Interviewer: The target is a tail assembly chaperone from Mycobacteriales, with this sequence: MTEKFHYTVGKKKITLPRFGNLPFGVIRKIRKLDEVEQLFTLFELVLDNDPDTLAIIDTMEQEAVQELIVAWQKDSGVTVGESEESADS

The starting antibody Fv is: VH: EVQLVQSGAEVKKPGSSVKVSCKASGYISFFPVISWVRQAPGQGLEWMGEIFLSSGRTYYAQKFQGRVTITADESTSTAYMELSSLRSEDTAVYYCARVRFLLLYFDYWGQGTLVTVSS VL: NFMLTQPHSVSESPGKTVTISCTRSSGSIGSNFIQWYQQRPGSAPTTVIYRAIFRFSGVPDRFSGSIDSSSNSASLTISGLKTEDEADYYCQSYDLSEGQVVFGGGTKLTVL

Computed backbone of the complex, before any changes:
């Protein structure tokens, strides 16, 4: 397990494995599922031992989940409520 | 079932801009993302940037930052790529492609739009 | 910030096996984010391999992908080579720290 991805939702913090470090076994399990099933199965697999984080995600509205996914895939760690379009160095 | 249909070929003069469209049909995705990739004659593929259609959030390749603008109209499932200050080396086929949610590969590609920049 | 380096061209006879390499210049190649695309002349690219080893739907099992950590490279292997396999092949990855998509330079496969 390498460095983690950290993200803030309101006053709460979410910690996930880095998206780029997901094991092949996780990919194998989700790759043929429909996209909605992929997303929820992915969270359940990576948060298997972290029901508190899963519970936070369960309370999020769809737009907040979308922003979380964008940040996670881009490994940027932005907080919910930021509306920056993009930043490139 | 999913199709990405791009606007037609364009001939442009140096210093002008071009705006290419990419309309997705049959596209049902939880987080729709369209990416733009170009290919100059005899050259390889070159990523330009991408847009998340629902939020309008964009990410640009460093090479094109400041010259490319990617936008979208979610109601018509259409993405746009505008490249400004055109030069002859911008002559290329411009592709749009869908980024497969979570698996992050380009699973559907538009037919390509040839942009020719000549004096 | 890294590059993906591919041989400019490879050639082989029908029925034989060819391997196309994709070497990452810095940082570990990592097995999760290597894709392979095929582009026939005059056509848009199509997906062959995603996530280093998984074939896209409809791709024959004579196409396979692999990672070699010791050389920091990925490979696309095509066995039982057919004339319709003649195309350009691109590897692709992500620079997560910069939020960038990176393509290799492409390899022209000629089937003689």
């Amino acid at each position: 397990m390498t460095e983690k991805f950290h993200y803030t939702v309101g006053k709460k913090k979410i910690t996930l494995p880095r998206f780029g470090n997901l094991p092949f076994g996780v990919i194998r399990k989700i790759r043929k599922l429909d996209e909605v099933e992929q997303l929820f199965t992915l969270f359940e697999l990576v948060l298997d031992n972290d029901p508190d984080t899963l519970a936070i995600i369960d309370t999020m509205e769809q737009e907040a989940v979308q922003e979380l996914i964008v940040a996670w895939q881009k490994d940027s760690g932005v907080t919910v409520g930021e509306s920056e379009e993009s930043a490139d160095s | 079932e999913v199709q990405l249909v791009q606007s037609g070929a364009e001939v442009k003069k140096p210093g002008s801009s071009v705006k290419v469209s990419c309309k997705a049909s049959g596209y049902i995705s939880f987080f729709p993302v369209i990416s733009w990739v170009r290919q100059a004659p005899g050259q390889g593929l070159e990523w330009m940037g991408e847009i998340f259609l629902s939020s309008g959030r964009t990410y640009y390749a460093q090479k094109f930052q400041g010259r490319v603008t990617i936008t979208a109209d979610e109601s018509t499932s259409t993405a746009y790529m505008e490249l400004s200050s055109l030069r002859s080396e911008d002559t290329a086929v411009y592709y749009c492609a869908r980024v497969r949610f979570l698996l992050l590969y380009f699973d559907y590609w538009g037919q390509g739009t040839l942009v020719t920049v000549s004096s | 910030n890294f590059m993906l380096t591919q041989p400019h061209s490879v050639s082989e006879s029908p029925g034989k096996t060819v391997t196309i390499s994709c070497t990452r210049s810095s940082g570990s190649i990592g097995s999760n984010f290597i894709q392979w695309y095929q582009q026939r002349p005059g056509s848009a690219p199509t997906t062959v391999i995603y996530r280093a080893i998984f074939r896209f739907s409809g791709v024959p099992d004579r196409f396979s992908g692999s990672i070699d950590s010791s050389s920091n490279s990925a490979s696309l292997t095509i066995s039982g080579l057919k004339t319709e396999d003649e195309a350009d092949y691109y590897c692709q990855s992500y620079d997560l720290s910069e939020g960038q998509v990176v393509f290799g330079g492409g390899t022209k496969l000629t089937v003689l």

Designer: Every structure and every effect on binding here is a computed prediction, not a measurement.

Interviewer: Numbering sequentially along each chain, the first round puts histidine in place of heavy-chain Ser55, in CDR-H2. What does that do?

Designer: The serine has no lasting contact with the target. The edit is predicted to be beneficial, and this design becomes the current lead. The histidine hydrogen-bonds to target Gln66 and Glu67 and rests against Glu67, so a longer side chain probably reaches a helix that serine cannot.

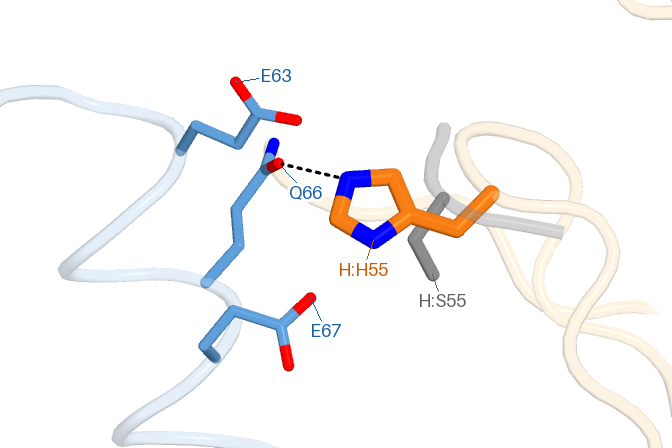
Histidine in place of heavy-chain Ser55, with the old side chain gray, the new one orange and target Glu63, Gln66 and Glu67 blue. In every panel, a dashed line is a polar contact in that particular model; the discussion ignores those that don't recur across predictions.

Interviewer: What about tyrosine in place of heavy-chain Leu103, in CDR-H3?

Designer: That leucine lies against target Arg31. Tyrosine is predicted to be strongly deleterious and is not kept. The variant has no reliable binding arrangement from which to read contacts. One possibility is that the space accepts leucine but not a longer, rigid ring.

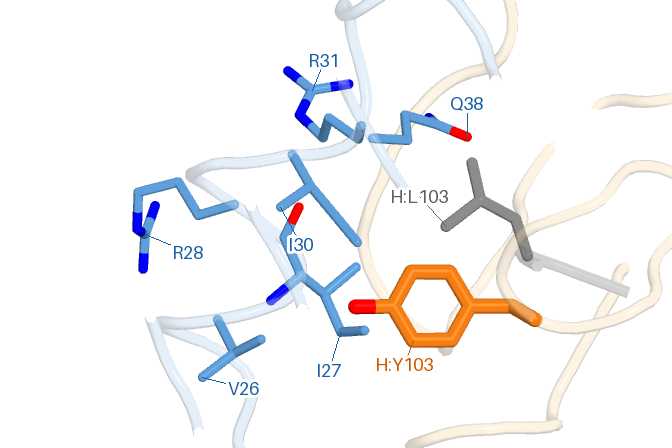
Tyrosine in place of heavy-chain Leu103, overlaid on the earlier design's pose, with target Val26, Ile27, Arg28, Ile30, Arg31 and Gln38.

Interviewer: And arginine in place of light-chain Tyr50?

Designer: This framework tyrosine both hydrogen-bonds to target Arg31 and presses against it. The prediction is strongly deleterious, so the current lead stands. The complex is too uncertain to describe, though bringing one positive charge up to another is a plausible problem.

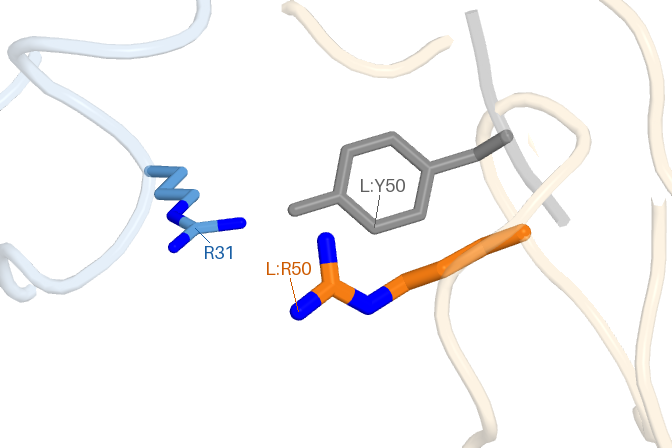
Arginine in place of light-chain Tyr50, with target Arg31.

Interviewer: The next round has leucine in place of heavy-chain His55. How does it compare?

Designer: The histidine holds those hydrogen bonds to target Gln66 and Glu67. Replacing it is predicted to be beneficial, and the leucine version becomes the current lead. Leucine's side chain cannot hydrogen-bond, but it nestles against target Glu63, Gln66 and Glu67. Glutamate and glutamine have nonpolar stems beneath their polar tips, and covering these may be worth more than hydrogen bonds that compete with water.

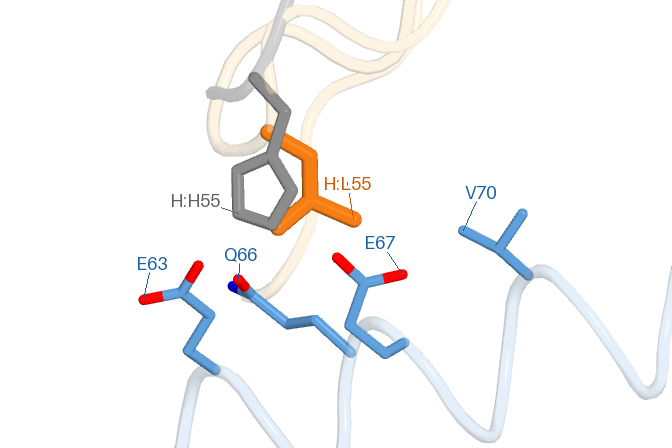
Leucine in place of heavy-chain His55, with target Glu63, Gln66, Glu67 and Val70.

Interviewer: What happens with serine in place of heavy-chain Pro32, in CDR-H1?

Designer: The proline makes no consistent target contact. The edit is predicted to be strongly deleterious and is dropped. Serine makes none either, but its neighbors change. Heavy-chain Phe30 loses its backbone hydrogen bond to target Glu35 and its packing against Leu39 and Val65. New contacts from heavy-chain Phe31, Arg98 and Arg100 apparently do not compensate. Proline restricts the backbone, so it likely holds this loop in a useful shape.

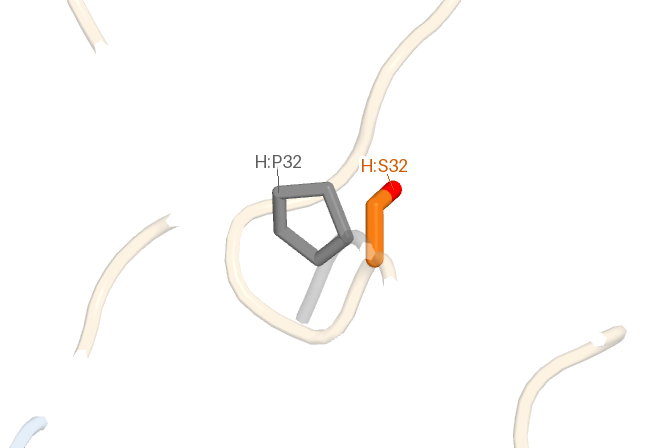
Serine in place of heavy-chain Pro32, with no target residue near enough to be drawn.

Interviewer: How does aspartate fare in place of light-chain Tyr50?

Designer: The tyrosine, again, offers target Arg31 both packing and a hydrogen bond. Aspartate comes out as strongly deleterious in the prediction, and tyrosine stays. A salt bridge to Arg31 does form, but light-chain Ile53 loses contact with target Phe24, as does light-chain Phe54 with target Ile27. Since either charge does badly here, the ring's shape probably matters, perhaps by supporting the adjacent loop.

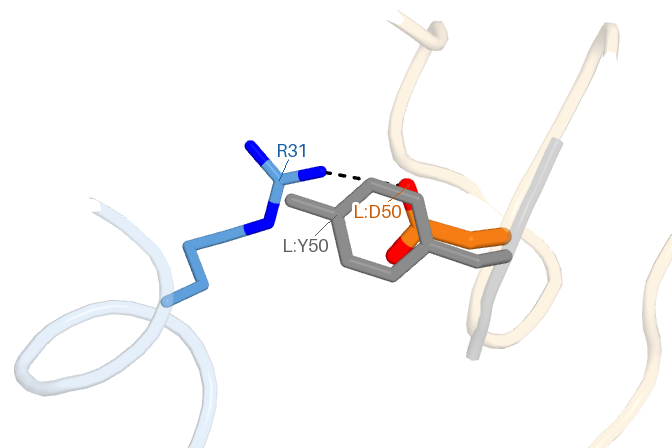
Aspartate in place of light-chain Tyr50, with target Arg31.

Interviewer: What of tyrosine in place of heavy-chain Phe30, in CDR-H1?

Designer: The phenylalanine touches target Leu39, Gln62, Val65 and Gln66, and its backbone hydrogen-bonds to Glu35 and Gln66. This edit is predicted to be neutral and is not carried forward. Tyrosine keeps the bond to Glu35 and sits against Val36, Leu39 and Gln62. It seems to exchange some contacts for others of similar worth.

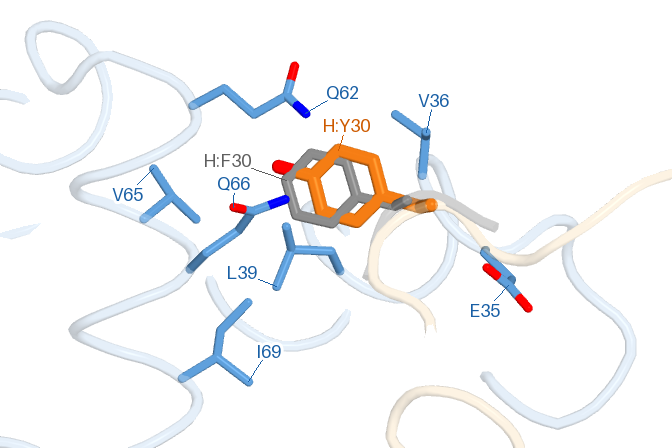
Tyrosine in place of heavy-chain Phe30, with target Glu35, Val36, Leu39, Gln62, Val65, Gln66 and Ile69.

Interviewer: And next door, tyrosine in place of heavy-chain Phe31?

Designer: That ring lies along target Gln66, Ile69 and Val70. Here the added hydroxyl is predicted to be deleterious, so phenylalanine remains. Tyrosine gains hydrogen bonds to target Gln73 and the backbone of Val70 but leaves Gln66, while heavy-chain Phe52 comes away from target Lys74. The new bonds may not repay the lost packing and the cost of taking a hydroxyl out of water.

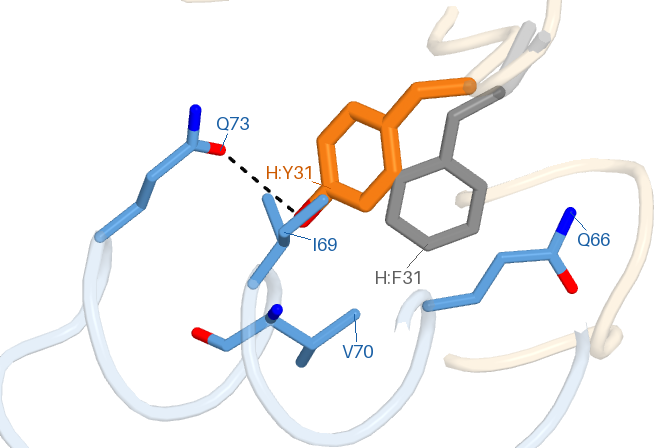
Tyrosine in place of heavy-chain Phe31, with target Gln66, Ile69, Val70 and Gln73.

Interviewer: Another round puts asparagine in place of light-chain Ser28, in CDR-L1. What follows?

Designer: The serine has no stable partner on the target. The predicted effect is neutral, leaving the current lead unchanged. Asparagine finds no partner either, which suggests that this position contributes little to the interface.

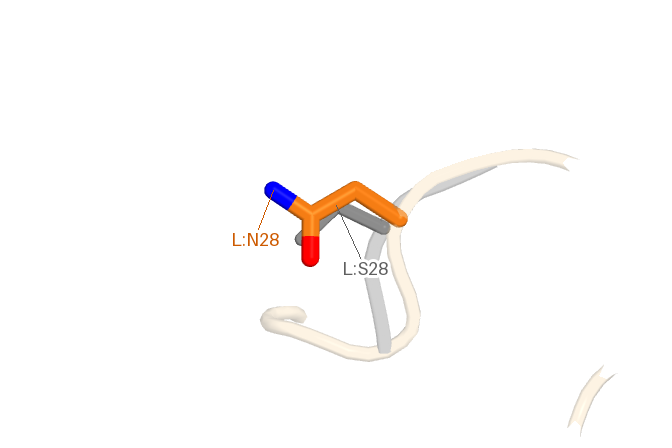
Asparagine in place of light-chain Ser28, with no target residue within drawing range.

Interviewer: What about histidine in place of heavy-chain Tyr59, in CDR-H2?

Designer: The tyrosine leans on target Val70 and Lys74. Histidine is predicted to be deleterious and is set aside. It still touches Lys74 and adds a hydrogen bond to it, but no longer reaches Val70. Heavy-chain Phe52 also trades its contact with target Lys74 for one with Gln66. The larger ring probably covers this part of the helix better.

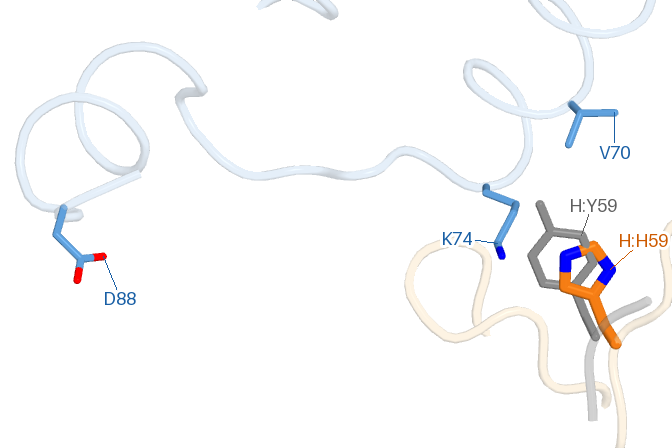
Histidine in place of heavy-chain Tyr59, with target Val70, Lys74 and Asp88.

Interviewer: And lysine in place of light-chain Phe54, in CDR-L2?

Designer: The phenylalanine spans target Ile27, Arg28 and Arg31. A strongly deleterious effect is predicted, so the edit is discarded. No trustworthy placement of the antibody emerges. My inference is that lysine removes a broad nonpolar face while putting a positive charge beside the target's arginines.

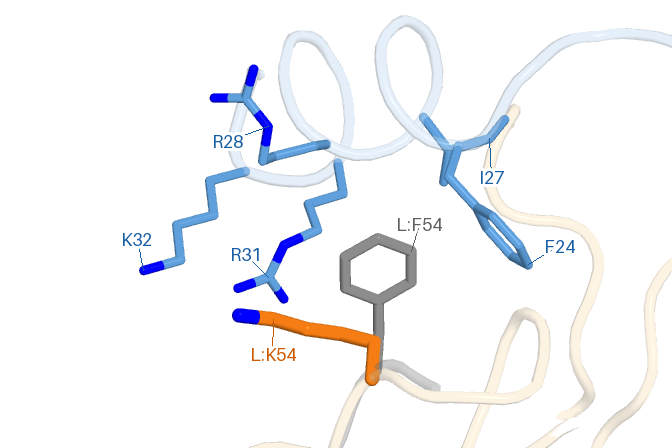
Lysine in place of light-chain Phe54, overlaid on the earlier design's pose, with target Phe24, Ile27, Arg28, Arg31 and Lys32.

Interviewer: How does tyrosine do in place of heavy-chain Arg100, in CDR-H3?

Designer: The arginine forms a salt bridge with target Glu35 and a hydrogen bond with Gln38. The edit is predicted to be deleterious, and arginine is retained. Tyrosine touches both residues and still bonds to Gln38, but cannot pair charges with Glu35. That loss is a likely cause, together with heavy-chain Phe101 slipping off target Leu39.

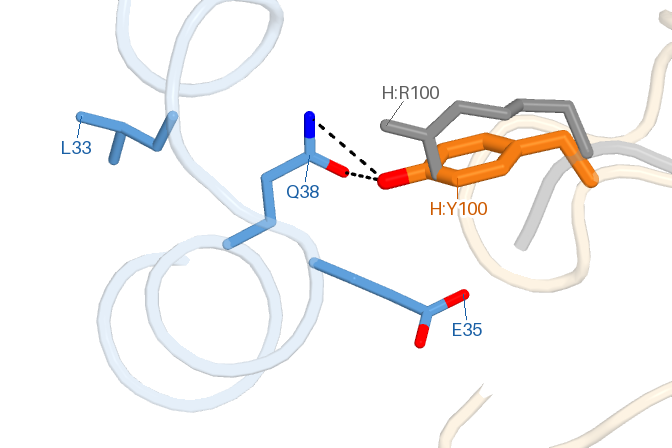
Tyrosine in place of heavy-chain Arg100, with target Leu33, Glu35 and Gln38.

Interviewer: In the same loop, what about histidine in place of heavy-chain Phe101?

Designer: This ring sits among target Glu35, Leu39 and Ile69. The prediction is deleterious, and the current lead holds. Histidine leaves those partners for target Gln73, hydrogen-bonding through both backbone and side chain. These bonds, and others gained elsewhere, seem not to replace the lost packing in this variant.

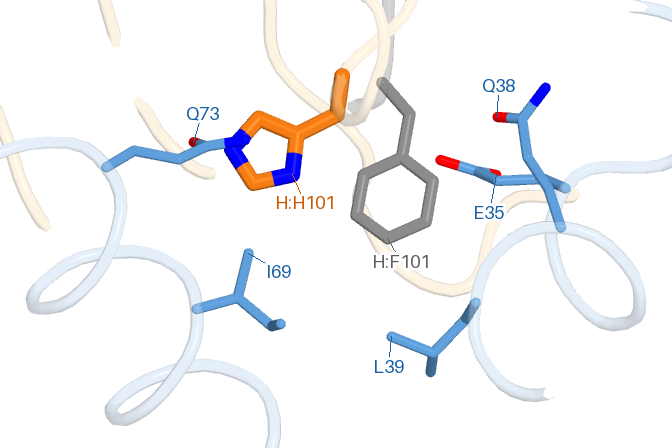
Histidine in place of heavy-chain Phe101, with target Glu35, Gln38, Leu39, Ile69 and Gln73.

Interviewer: And phenylalanine in place of heavy-chain Leu104, also in CDR-H3?

Designer: The leucine contacts target Phe19 and Gln73. Phenylalanine is predicted to be deleterious and is not adopted. It keeps both partners and adds target Ile69. Heavy-chain Leu103 also reaches target Ile30, while heavy-chain Phe30 loses target Val65. These contacts do not clearly explain the result.

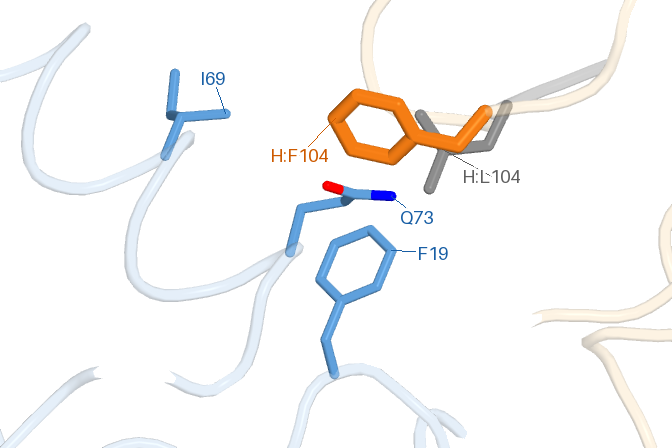
Phenylalanine in place of heavy-chain Leu104, with target Phe19, Ile69 and Gln73.

Interviewer: What does arginine do in place of heavy-chain Phe101?

Designer: It replaces the ring that meets target Glu35, Leu39 and Ile69. The edit is predicted to be neutral, so the current lead keeps phenylalanine. Like histidine, arginine bonds to target Gln73 through backbone and side chain, but here the antibody shifts on the target. Among other changes, heavy-chain Leu102 picks up target Ile69, and heavy-chain Glu50 loses its salt bridge with target Lys74. The rearrangement may offset the missing ring in a way that histidine does not achieve.

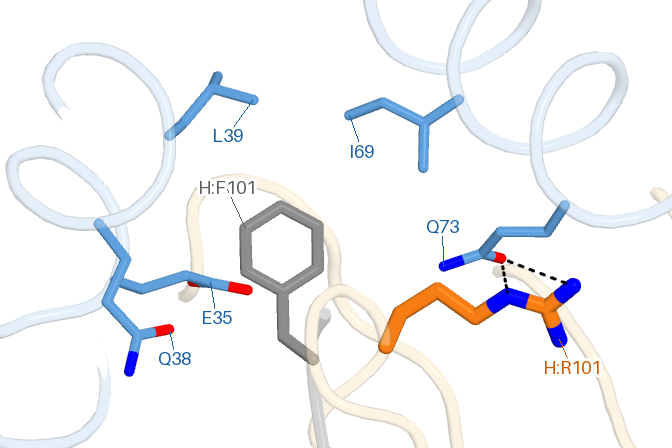
Arginine in place of heavy-chain Phe101, with target Glu35, Gln38, Leu39, Ile69 and Gln73.

Interviewer: Which design comes out best overall?

Designer: The one whose only difference from the start is leucine in place of heavy-chain Ser55. Its predicted binding is far better than the starting design's, with moderate confidence in the modelled interface. Its sequence is: VH: EVQLVQSGAEVKKPGSSVKVSCKASGYISFFPVISWVRQAPGQGLEWMGEIFLSLGRTYYAQKFQGRVTITADESTSTAYMELSSLRSEDTAVYYCARVRFLLLYFDYWGQGTLVTVSS VL: NFMLTQPHSVSESPGKTVTISCTRSSGSIGSNFIQWYQQRPGSAPTTVIYRAIFRFSGVPDRFSGSIDSSSNSASLTISGLKTEDEADYYCQSYDLSEGQVVFGGGTKLTVL

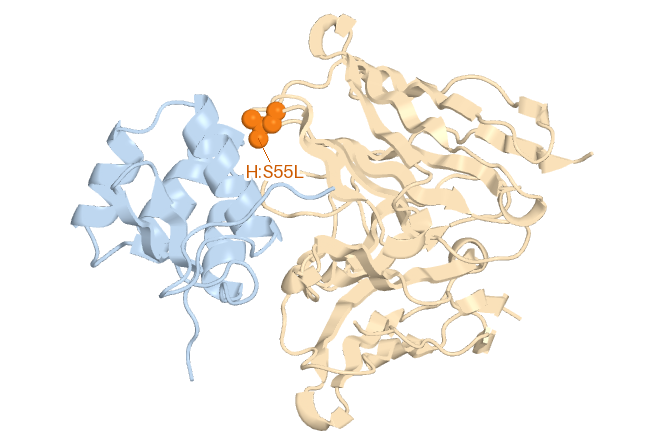
The whole final complex, with the target pale blue, the binder pale orange and leucine in place of heavy-chain Ser55 as orange spheres.

Interviewer: So what does this target want from a binder?

Designer: The predictions favor nonpolar side chains fitted against its helices, even where the target's residues are polar. Along the helix from target Gln62 to Lys74, that means heavy-chain Leu55, Phe31 and Tyr59, with phenylalanine or tyrosine at heavy-chain position 30 and Pro32 probably shaping that loop.

In heavy-chain CDR-H3, they favor Arg100 paired with target Glu35, and leucine over an aromatic ring at positions 103 and 104. Position 101 takes phenylalanine, or arginine with a shifted fit, in preference to histidine. Heavy-chain Leu102 covers target Phe19, Leu39 and Leu42, though no edit tests it. Around target Arg31, the preference is for the rings of light-chain Tyr50 and Phe54.

The predictions argue against putting charges at those light-chain positions, enlarging heavy-chain Leu103 or Leu104, or assuming that a proline without contacts is free to change. They also caution against giving up packing just to add a hydrogen bond or salt bridge.